A minibinder for a Methanosarcina glycoside hydrolase

The starting design is a 76-residue helical minibinder that sits against a family 15 glycoside hydrolase from Methanosarcina.

Target, possibly one domain of the protein: MPVESYDLWEERRGIFTFTASAVYRGLLSGEKLSRLVGDKETYKTCILRYSKLKKAILKELYDNERGIFLRGINYKNHNIKNKSLDRTVDSSVYGIFEFNLLPADEPRVIRTMRNLEQKLWVPETGGLARYENDFYYRQEGRTKSNPWLICTLWLAKWYIAKAKEIKDLEKALELINWVADNSLETGIMPEQIDSLTGEPLSVAPLTWSHAEFVDTIIRYQEKKKALYEN

Starting binder: GDSFESFIDLSDEEERKELISALKSSAASFWVDKIGKKNPKNAEILIEQLSKIAKSSGENNPYIEAYIRRLRKYIS

Backbone model:
């Protein structure tokens, strides 16, 4: 497992599913580049390391009781036997499929993504919140977390990745359109919107929102093209 | 000889796609430097192979051009 770090939201320390999956993808990159050059020593090292890491993620970051991946874990006093689980439902666990640890249609990924879709969906406005009990920029009197454009796009990416035929892309397009509809009239994309009124909150523009939107559109178009050619 | 022979099939579209995806990861920069610094011949092979991928992909790959520029420093 990698060492402790801050989470994707920069709010807490631990060993997180997102970060561990990103390290796994980095080792996959090492394998591909070492094969491209013919460096068999680096190639074998990368395979050994990412194989051990994958086993550790599936063992330590998977919640067998709920059948989904955890946000993270902590080892108290750096003792492997003193492990605490972060069971908070968090959209960042999408990293499991995004960083190629498991396919998007793998049963554990499906359960994880359906659970976060159910738990984090904001019914009044649509859109997906970051994680359970997120109070960041929550307006007075609200009982729901604010939906984030990027988290909604990560859900769209899941629907794109697992699609087997054209009709499977309908939900992804709905999510993409939701993001476009909740941008400012100028096309500027905020970080999040109010869970009740839909008013943009926090930073606008957020470069991250724009980057995720473009990337999601490209993936949608590539998948649609691939499905038509079959 | 053998240590510099590629064993990725670049004619396989899926292997090419997986390689391009790997090159987009934030860790690719580290591996380009690590493999390229091992010796100048690794840097030469990487530049040649990355140039072929950029040409054959038909896509704009500015990160590949950045890697090629960095690698040239290891052979000059």
């Amino acid at each position: 497992m990698p060492v402790e770090s801050y989470d994707l939201w920069e709010e807490r320390r631990g060993i997180f599913t997102f970060t561990a999956s990103a390290v796994y993808r980095g080792l996959l990159s090492g394998e591909k580049l070492s094969r491209l050059v013919g460096d068999k020593e680096t190639y074998k090292t990368c395979i050994l390391r990412y194989s051990k890491l994958k086993k550790a993620i599936l063992k330590e970051l998977y919640d067998n009781e709920r059948g989904i991946f955890l946000r993270g874990i902590n080892y108290k006093n750096h003792n492997i036997k003193n492990k605490s689980l972060d069971r908070t439902v968090d959209s960042s666990v999408y990293g499991i499929f995004e960083f190629n640890l498991l396919p998007a249609d793998e049963p554990r990924v499906i359960r994880t993504m359906r659970n976060l879709e159910q738990k984090l969906w904001v019914p009044e406005t649509g859109g997906l919140a970051r994680y359970e009990n997120d109070f960041y920029y929550r307006q007075e009197g609200r009982t729901k977390s604010n939906p984030w454009l990027i988290c909604t796009l990560w859900l769209a990416k899941w629907y794109i990745a697992k699609a087997k035929e054209i009709k499977d892309l309908e939900k992804a397009l709905e999510l993409i359109n939701w993001v476009a509809d909740n941008s400012l009239e100028t096309g500027i994309m905020p970080e999040q919107i109010d869970s009740l009124t839909g008013e943009p909150l926090s930073v606008a523009p957020l470069t991250w929102s724009h980057a995720e939107f473009v990337d999601t559109i490209i993936r949608y178009q590539e998948k649609k093209k691939a499905l038509y050619e079959n | 000889g053998d240590s510099f022979e590629s064993f990725i099939d670049l004619s396989d579209e899926e292997e090419r796609k997986e390689l391009i995806s790997a090159l987009k990861s934030s860790a690719a920069s580290f591996w380009v430097d690590k493999i390229g610094k091992k010796n100048p011949k690794n840097a030469e092979i990487l530049i040649e192979q990355l140039s072929k991928i950029a040409k054959s992909s038909g896509e704009n790959n500015p990160y590949i051009e950045a890697y090629i520029r960095r690698l040239r420093k290891y052979i000059s």

Three binder helices gather around the target helix running from Arg25 to Val37. Binder Leu19, Leu23, Ile35 and Leu46 cover the target's hydrophobic Leu33, Leu36 and Val37, with hydrogen bonds and salt bridges around the edges. All structures and shifts in binding described here come from computation, not experiment.

Each variant changes binder residues in the working design, the best one so far.

1. What happens on changing Glu18 to Ala and Gln49 to Met? Result: Predicted binding is weaker, and the starting design stays. Glu18 formed a salt bridge with target Lys32, and Gln49 lay against target Leu36. The variant cannot be placed reliably on the target, and neither change can be singled out.

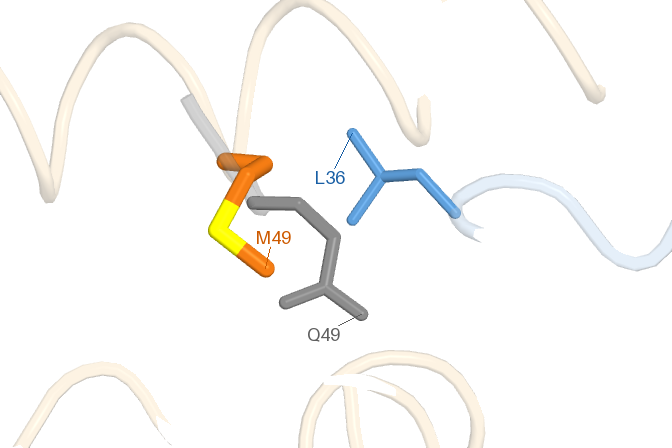
Gln49 to Met beside target Leu36, with the old side chain in gray, the new one in orange and the target in blue. Dashes in these pictures mark polar contacts in a single prediction; the text goes by what most predictions agree on, which may be fewer bonds.

2. How do Ser6 to Phe and Ser25 to Gln fare? Result: The modelled interface is about as good as before, and neither is kept. Hydrogen bonds to the target's Leu36 backbone and Ser29 give way to packing: Phe6 meets target Arg35, Gly38, Lys40 and Tyr43, and Gln25 meets target Arg25. Binder Phe7 and Leu19 lose some packing, so gains and losses may cancel.

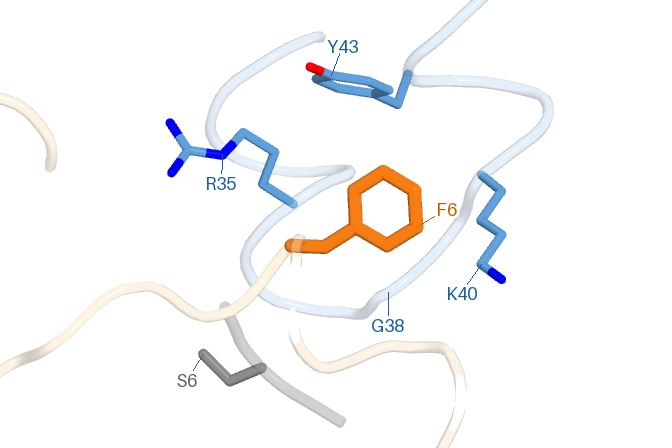
Ser6 to Phe near target Arg35, Gly38, Lys40 and Tyr43, with the old binder laid onto the new pose.

3. What about Glu5 to Asp with Ile35 to Glu? Result: The modelled interface deteriorates, and the pair is dropped. Glu5 only grazed target Gly38, whereas Ile35 rested on target Leu33, Ser34 and Val37. No dependable pose emerges, but a charge on that largely hydrophobic patch is the likelier cause.

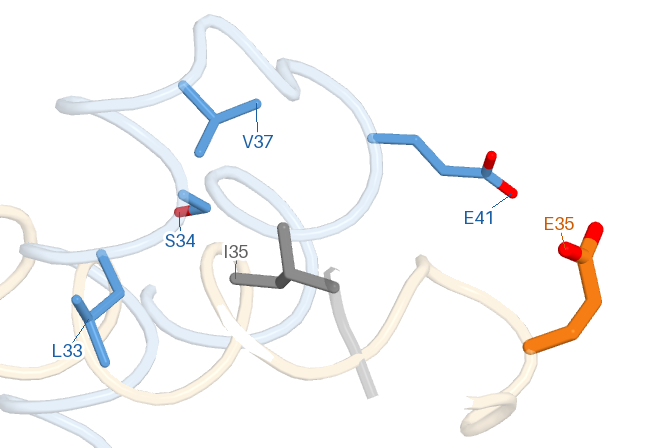
Ile35 to Glu, overlaid on the earlier pose, with target Leu33, Ser34, Val37 and Glu41.

4. What does Leu19 to Ile do? Result: Predicted binding is stronger, and this becomes the working design. Both side chains, in the first helix, touch target Lys32 and Leu36. Elsewhere, binder Gln49 gains a hydrogen bond to the target's Leu36 backbone, while binder Phe7 loses contacts with target Arg35 and Tyr43. Isoleucine's branching may fit better, though the contacts do not show why.

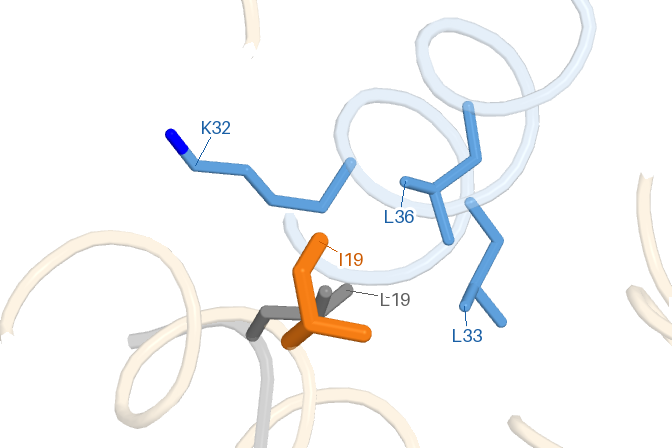
Leu19 to Ile with target Lys32, Leu33 and Leu36.

5. What follows from Phe7 to Pro, Ser21 to Arg and Ala27 to Gln? Result: Predicted binding holds about level, and the working design stands. Position 7 still brushes target Arg35, and position 27 still meets target Gly26. Arg21 gives up serine's hydrogen bonds to target Arg25, and binder Glu18 and Gln49 also lose polar contacts. New packing by binder Phe4 against target Arg35 and Asp39 may compensate.

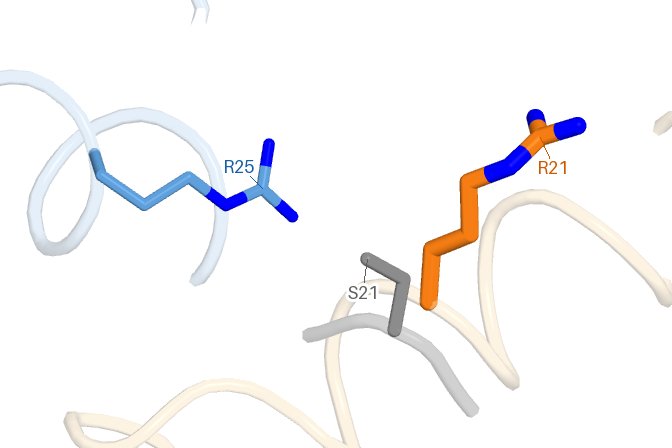
Ser21 to Arg beside target Arg25.

6. How about Ala27 to Glu, Ile45 to Met and Gln49 to Ala? Result: The set is discarded, as predicted binding weakens. These positions still touch target Gly26, Val37 and Leu36, respectively. However, alanine cannot make glutamine's hydrogen bond to the target's Leu36 backbone, and binder Ser21 loses one to target Arg25. Similar losses were tolerated in variant 5, so they are an incomplete explanation.

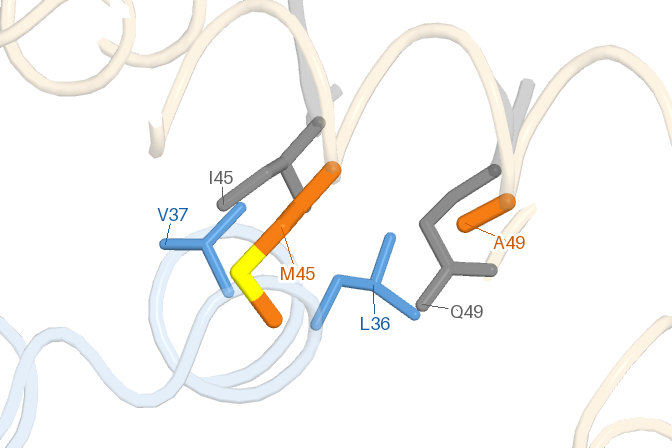
Ile45 to Met and Gln49 to Ala with target Leu36 and Val37.

7. What is the effect of Ala28 to Ile? Result: The modelled interface deteriorates sharply, so alanine stays. In the second helix, Ala28 made only glancing contact with target Leu33. The variant has no trustworthy pose, which suggests there is little room for a bulky, branched side chain.

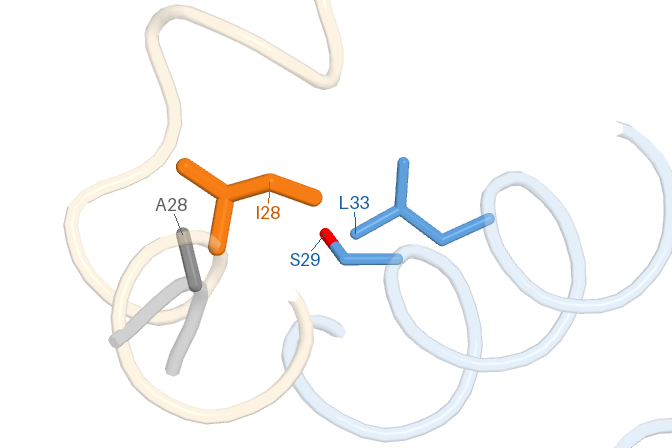
Ala28 to Ile near target Ser29 and Leu33.

8. What comes of Phe4 to Ala with Asn42 to Tyr? Result: The modelled interface improves, and both changes carry forward. In the third helix, Tyr42 keeps asparagine's contact with target Val37 and also reaches target Asp39. Position 4 loses its faint touch on target Arg35 and Tyr43, and binder Gln49 loses its hydrogen bond. The ring's broader coverage plausibly helps, though this variant does not separate the changes.

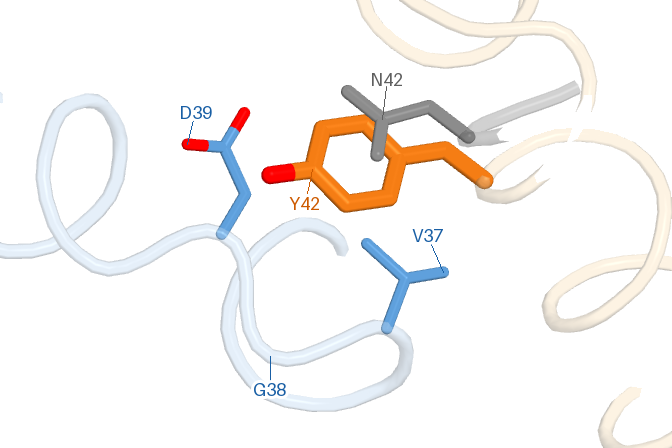
Asn42 to Tyr with target Val37, Gly38 and Asp39.

9. How do Ile45 to Asp, Leu46 to Phe and Leu50 to Phe fare? Result: Predicted binding strengthens, and all three join the working design. Phe46 adds target Leu33 to the Leu36 and Val37 that leucine covered. Position 50, previously just skimming target Leu36, now rests on both it and Leu33. Asp45 remains against target Val37, and binder Ile35 picks up target Thr42. The rings probably fill space over the hydrophobic patch, but the credit belongs to the set.

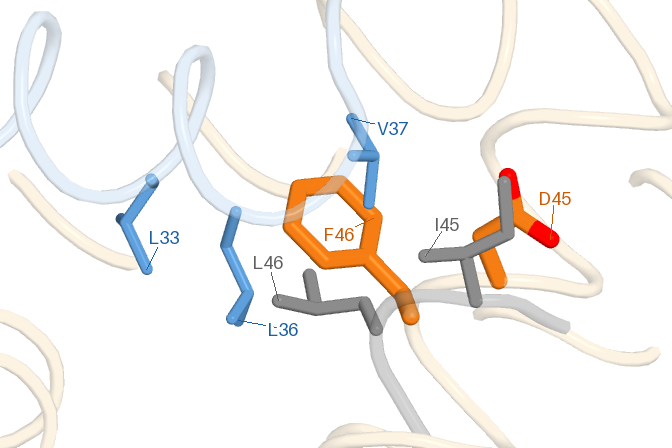
Leu46 to Phe and Ile45 to Asp with target Leu33, Leu36 and Val37.

10. What about Ser21 to Ala, Ala22 to Gly and Phe46 to Glu? Result: Predicted binding is far weaker, and none is adopted. Ser21 hydrogen-bonded to target Arg25, Ala22 sat on target Ser29 and Leu33, and Phe46 covered the hydrophobic patch. The variant's placement is uncertain, but removing a hydroxyl, loosening a helix with glycine and burying a charge could each contribute.

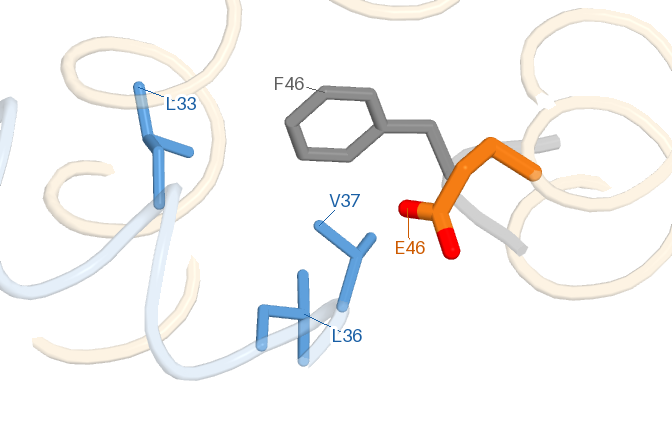
Phe46 to Glu, overlaid on the earlier pose, with target Leu33, Leu36 and Val37.

11. What does Ile8 to Val do? Result: The modelled interface is essentially unchanged, and Ile8 stays. Either loop residue lies against target Arg35 and Leu36, so isoleucine's extra carbon seems to matter little.

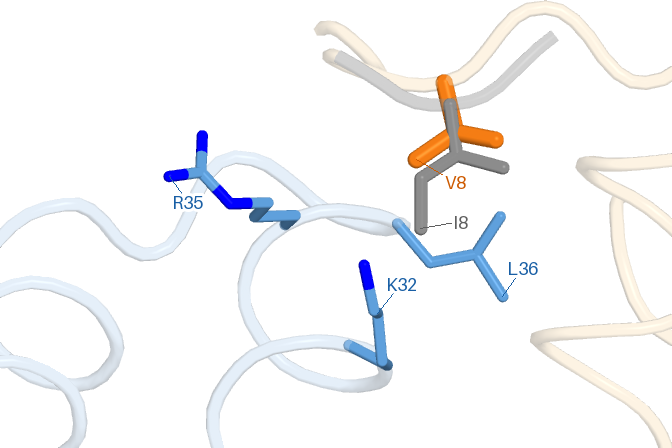
Ile8 to Val near target Lys32, Arg35 and Leu36.

12. What happens with Asp2 to Glu, Ile19 to Lys and Ser21 to Asp? Result: The modelled interface deteriorates greatly, and the variant is set aside. Asp2 had no stable target contact, but Ile19 touched target Lys32 and Leu36, and Ser21 bonded to target Arg25. With no reliable new pose, one possible explanation is that Lys19 replaces hydrophobic packing with a positive charge beside the target's own lysine.

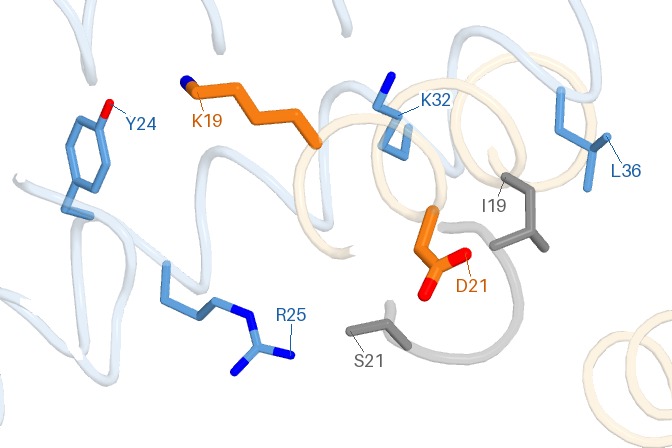
Ile19 to Lys and Ser21 to Asp, overlaid on the earlier pose, with target Tyr24, Arg25, Lys32 and Leu36.

13. How about Ala27 to His with Tyr42 to Asn? Result: Predicted binding is weaker, leaving the working design in place. His27 still meets target Gly26, while Asn42 holds target Val37 but misses Asp39. Binder Ser21 also loses its backbone hydrogen bond to target Arg25. Either loss could matter.

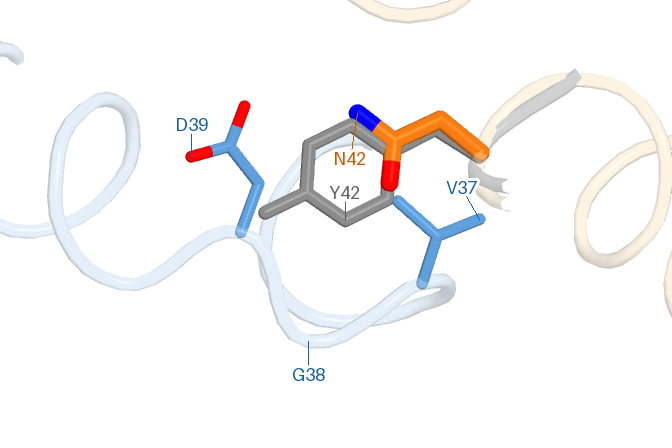
Tyr42 to Asn with target Val37, Gly38 and Asp39.

14. What follows from Glu5 to Gln, Phe7 to Trp and Tyr42 to Asn? Result: The modelled interface deteriorates, so nothing is kept. Where Phe7 hardly reached target Arg35, Trp7 makes a backbone hydrogen bond to it and lies against target Arg35, Lys40 and Tyr43. Yet position 5 loses its own backbone bond to that arginine, and Asn42 again misses target Asp39. The added loop packing apparently cannot make up the difference.

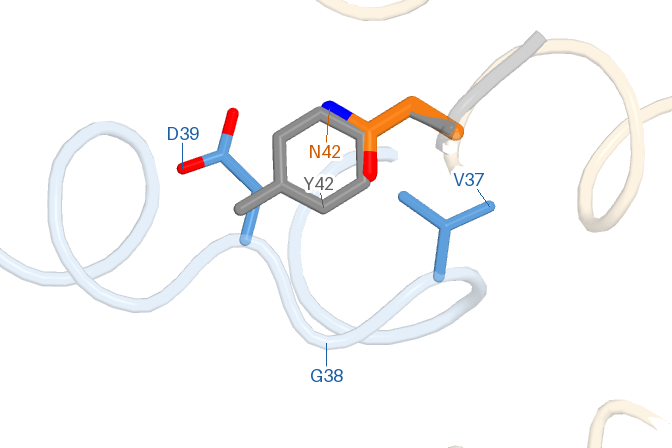
Tyr42 to Asn beside target Val37, Gly38 and Asp39.

15. What comes of Ile19 to Leu with Tyr42 to Asn? Result: Predicted binding is much weaker, and both reversions are dropped. Leu19 touches target Leu36 but no longer Lys32, which binder Ala22 now meets, and Asn42 loses target Asp39. The setback shared by the variants restoring Asn42 suggests that tyrosine matters, and the larger drop here hints that Ile19 does too.

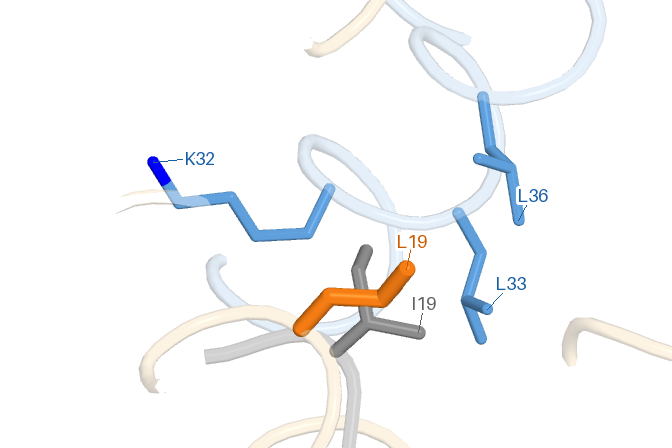
Ile19 to Leu with target Lys32, Leu33 and Leu36.

16. What is the effect of Phe7 to Thr? Result: Predicted binding stays about the same, and Phe7 remains. Its ring only brushed target Arg35, and threonine makes no lasting contact, so this side chain appears to contribute little.

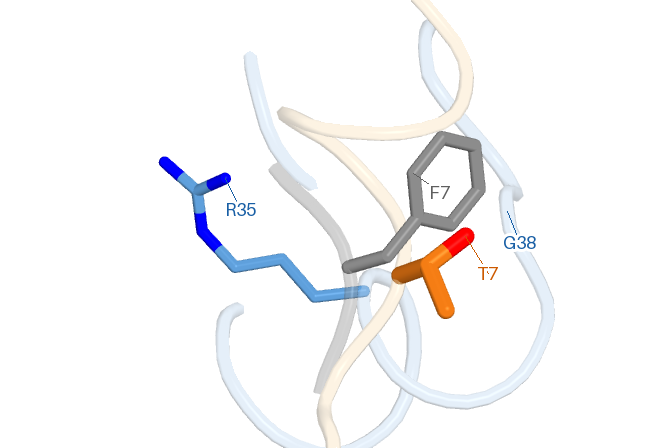
Phe7 to Thr near target Arg35 and Gly38.

The best design overall is variant 9, which carries Phe4 to Ala, Leu19 to Ile, Asn42 to Tyr, Ile45 to Asp, Leu46 to Phe and Leu50 to Phe. Its interface is confidently modelled, and its predicted binding is far stronger than the starting design's.

Final binder: GDSAESFIDLSDEEERKEIISALKSSAASFWVDKIGKKNPKYAEDFIEQFSKIAKSSGENNPYIEAYIRRLRKYIS

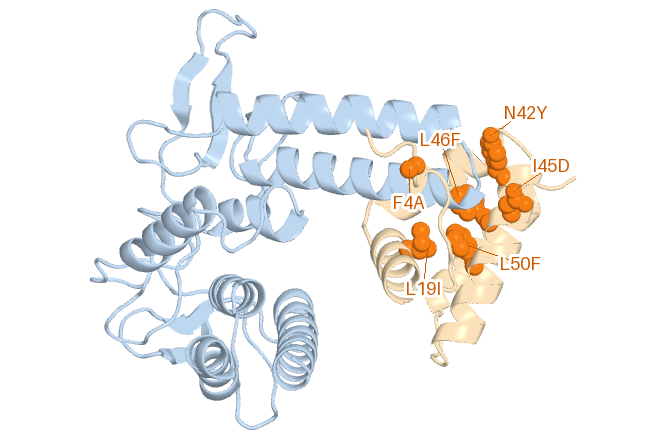
The final complex, with the target in pale blue, the binder in pale orange and side chains that differ from the start as orange spheres.

What does this target want from a binder? The predictions favor hydrophobic cover over target Leu33, Leu36 and Val37, supplied by binder Ile19, Leu23 and Ile35 and the rings of Phe46 and Phe50, with Tyr42 extending to target Asp39. Around this core, the modelled binder keeps polar contacts: Ser21 with target Arg25, Glu18 with target Lys32, Trp31 with the target's Gly26 backbone, and Lys38 with target Asp39 and Glu41. None of these was tested alone. Binder loop positions 7 and 8 tolerate smaller side chains.

The predictions argue against bulk at binder position 28 and, on the evidence of combined changes, against charge at positions 19, 35 and 46 or a return to Asn42.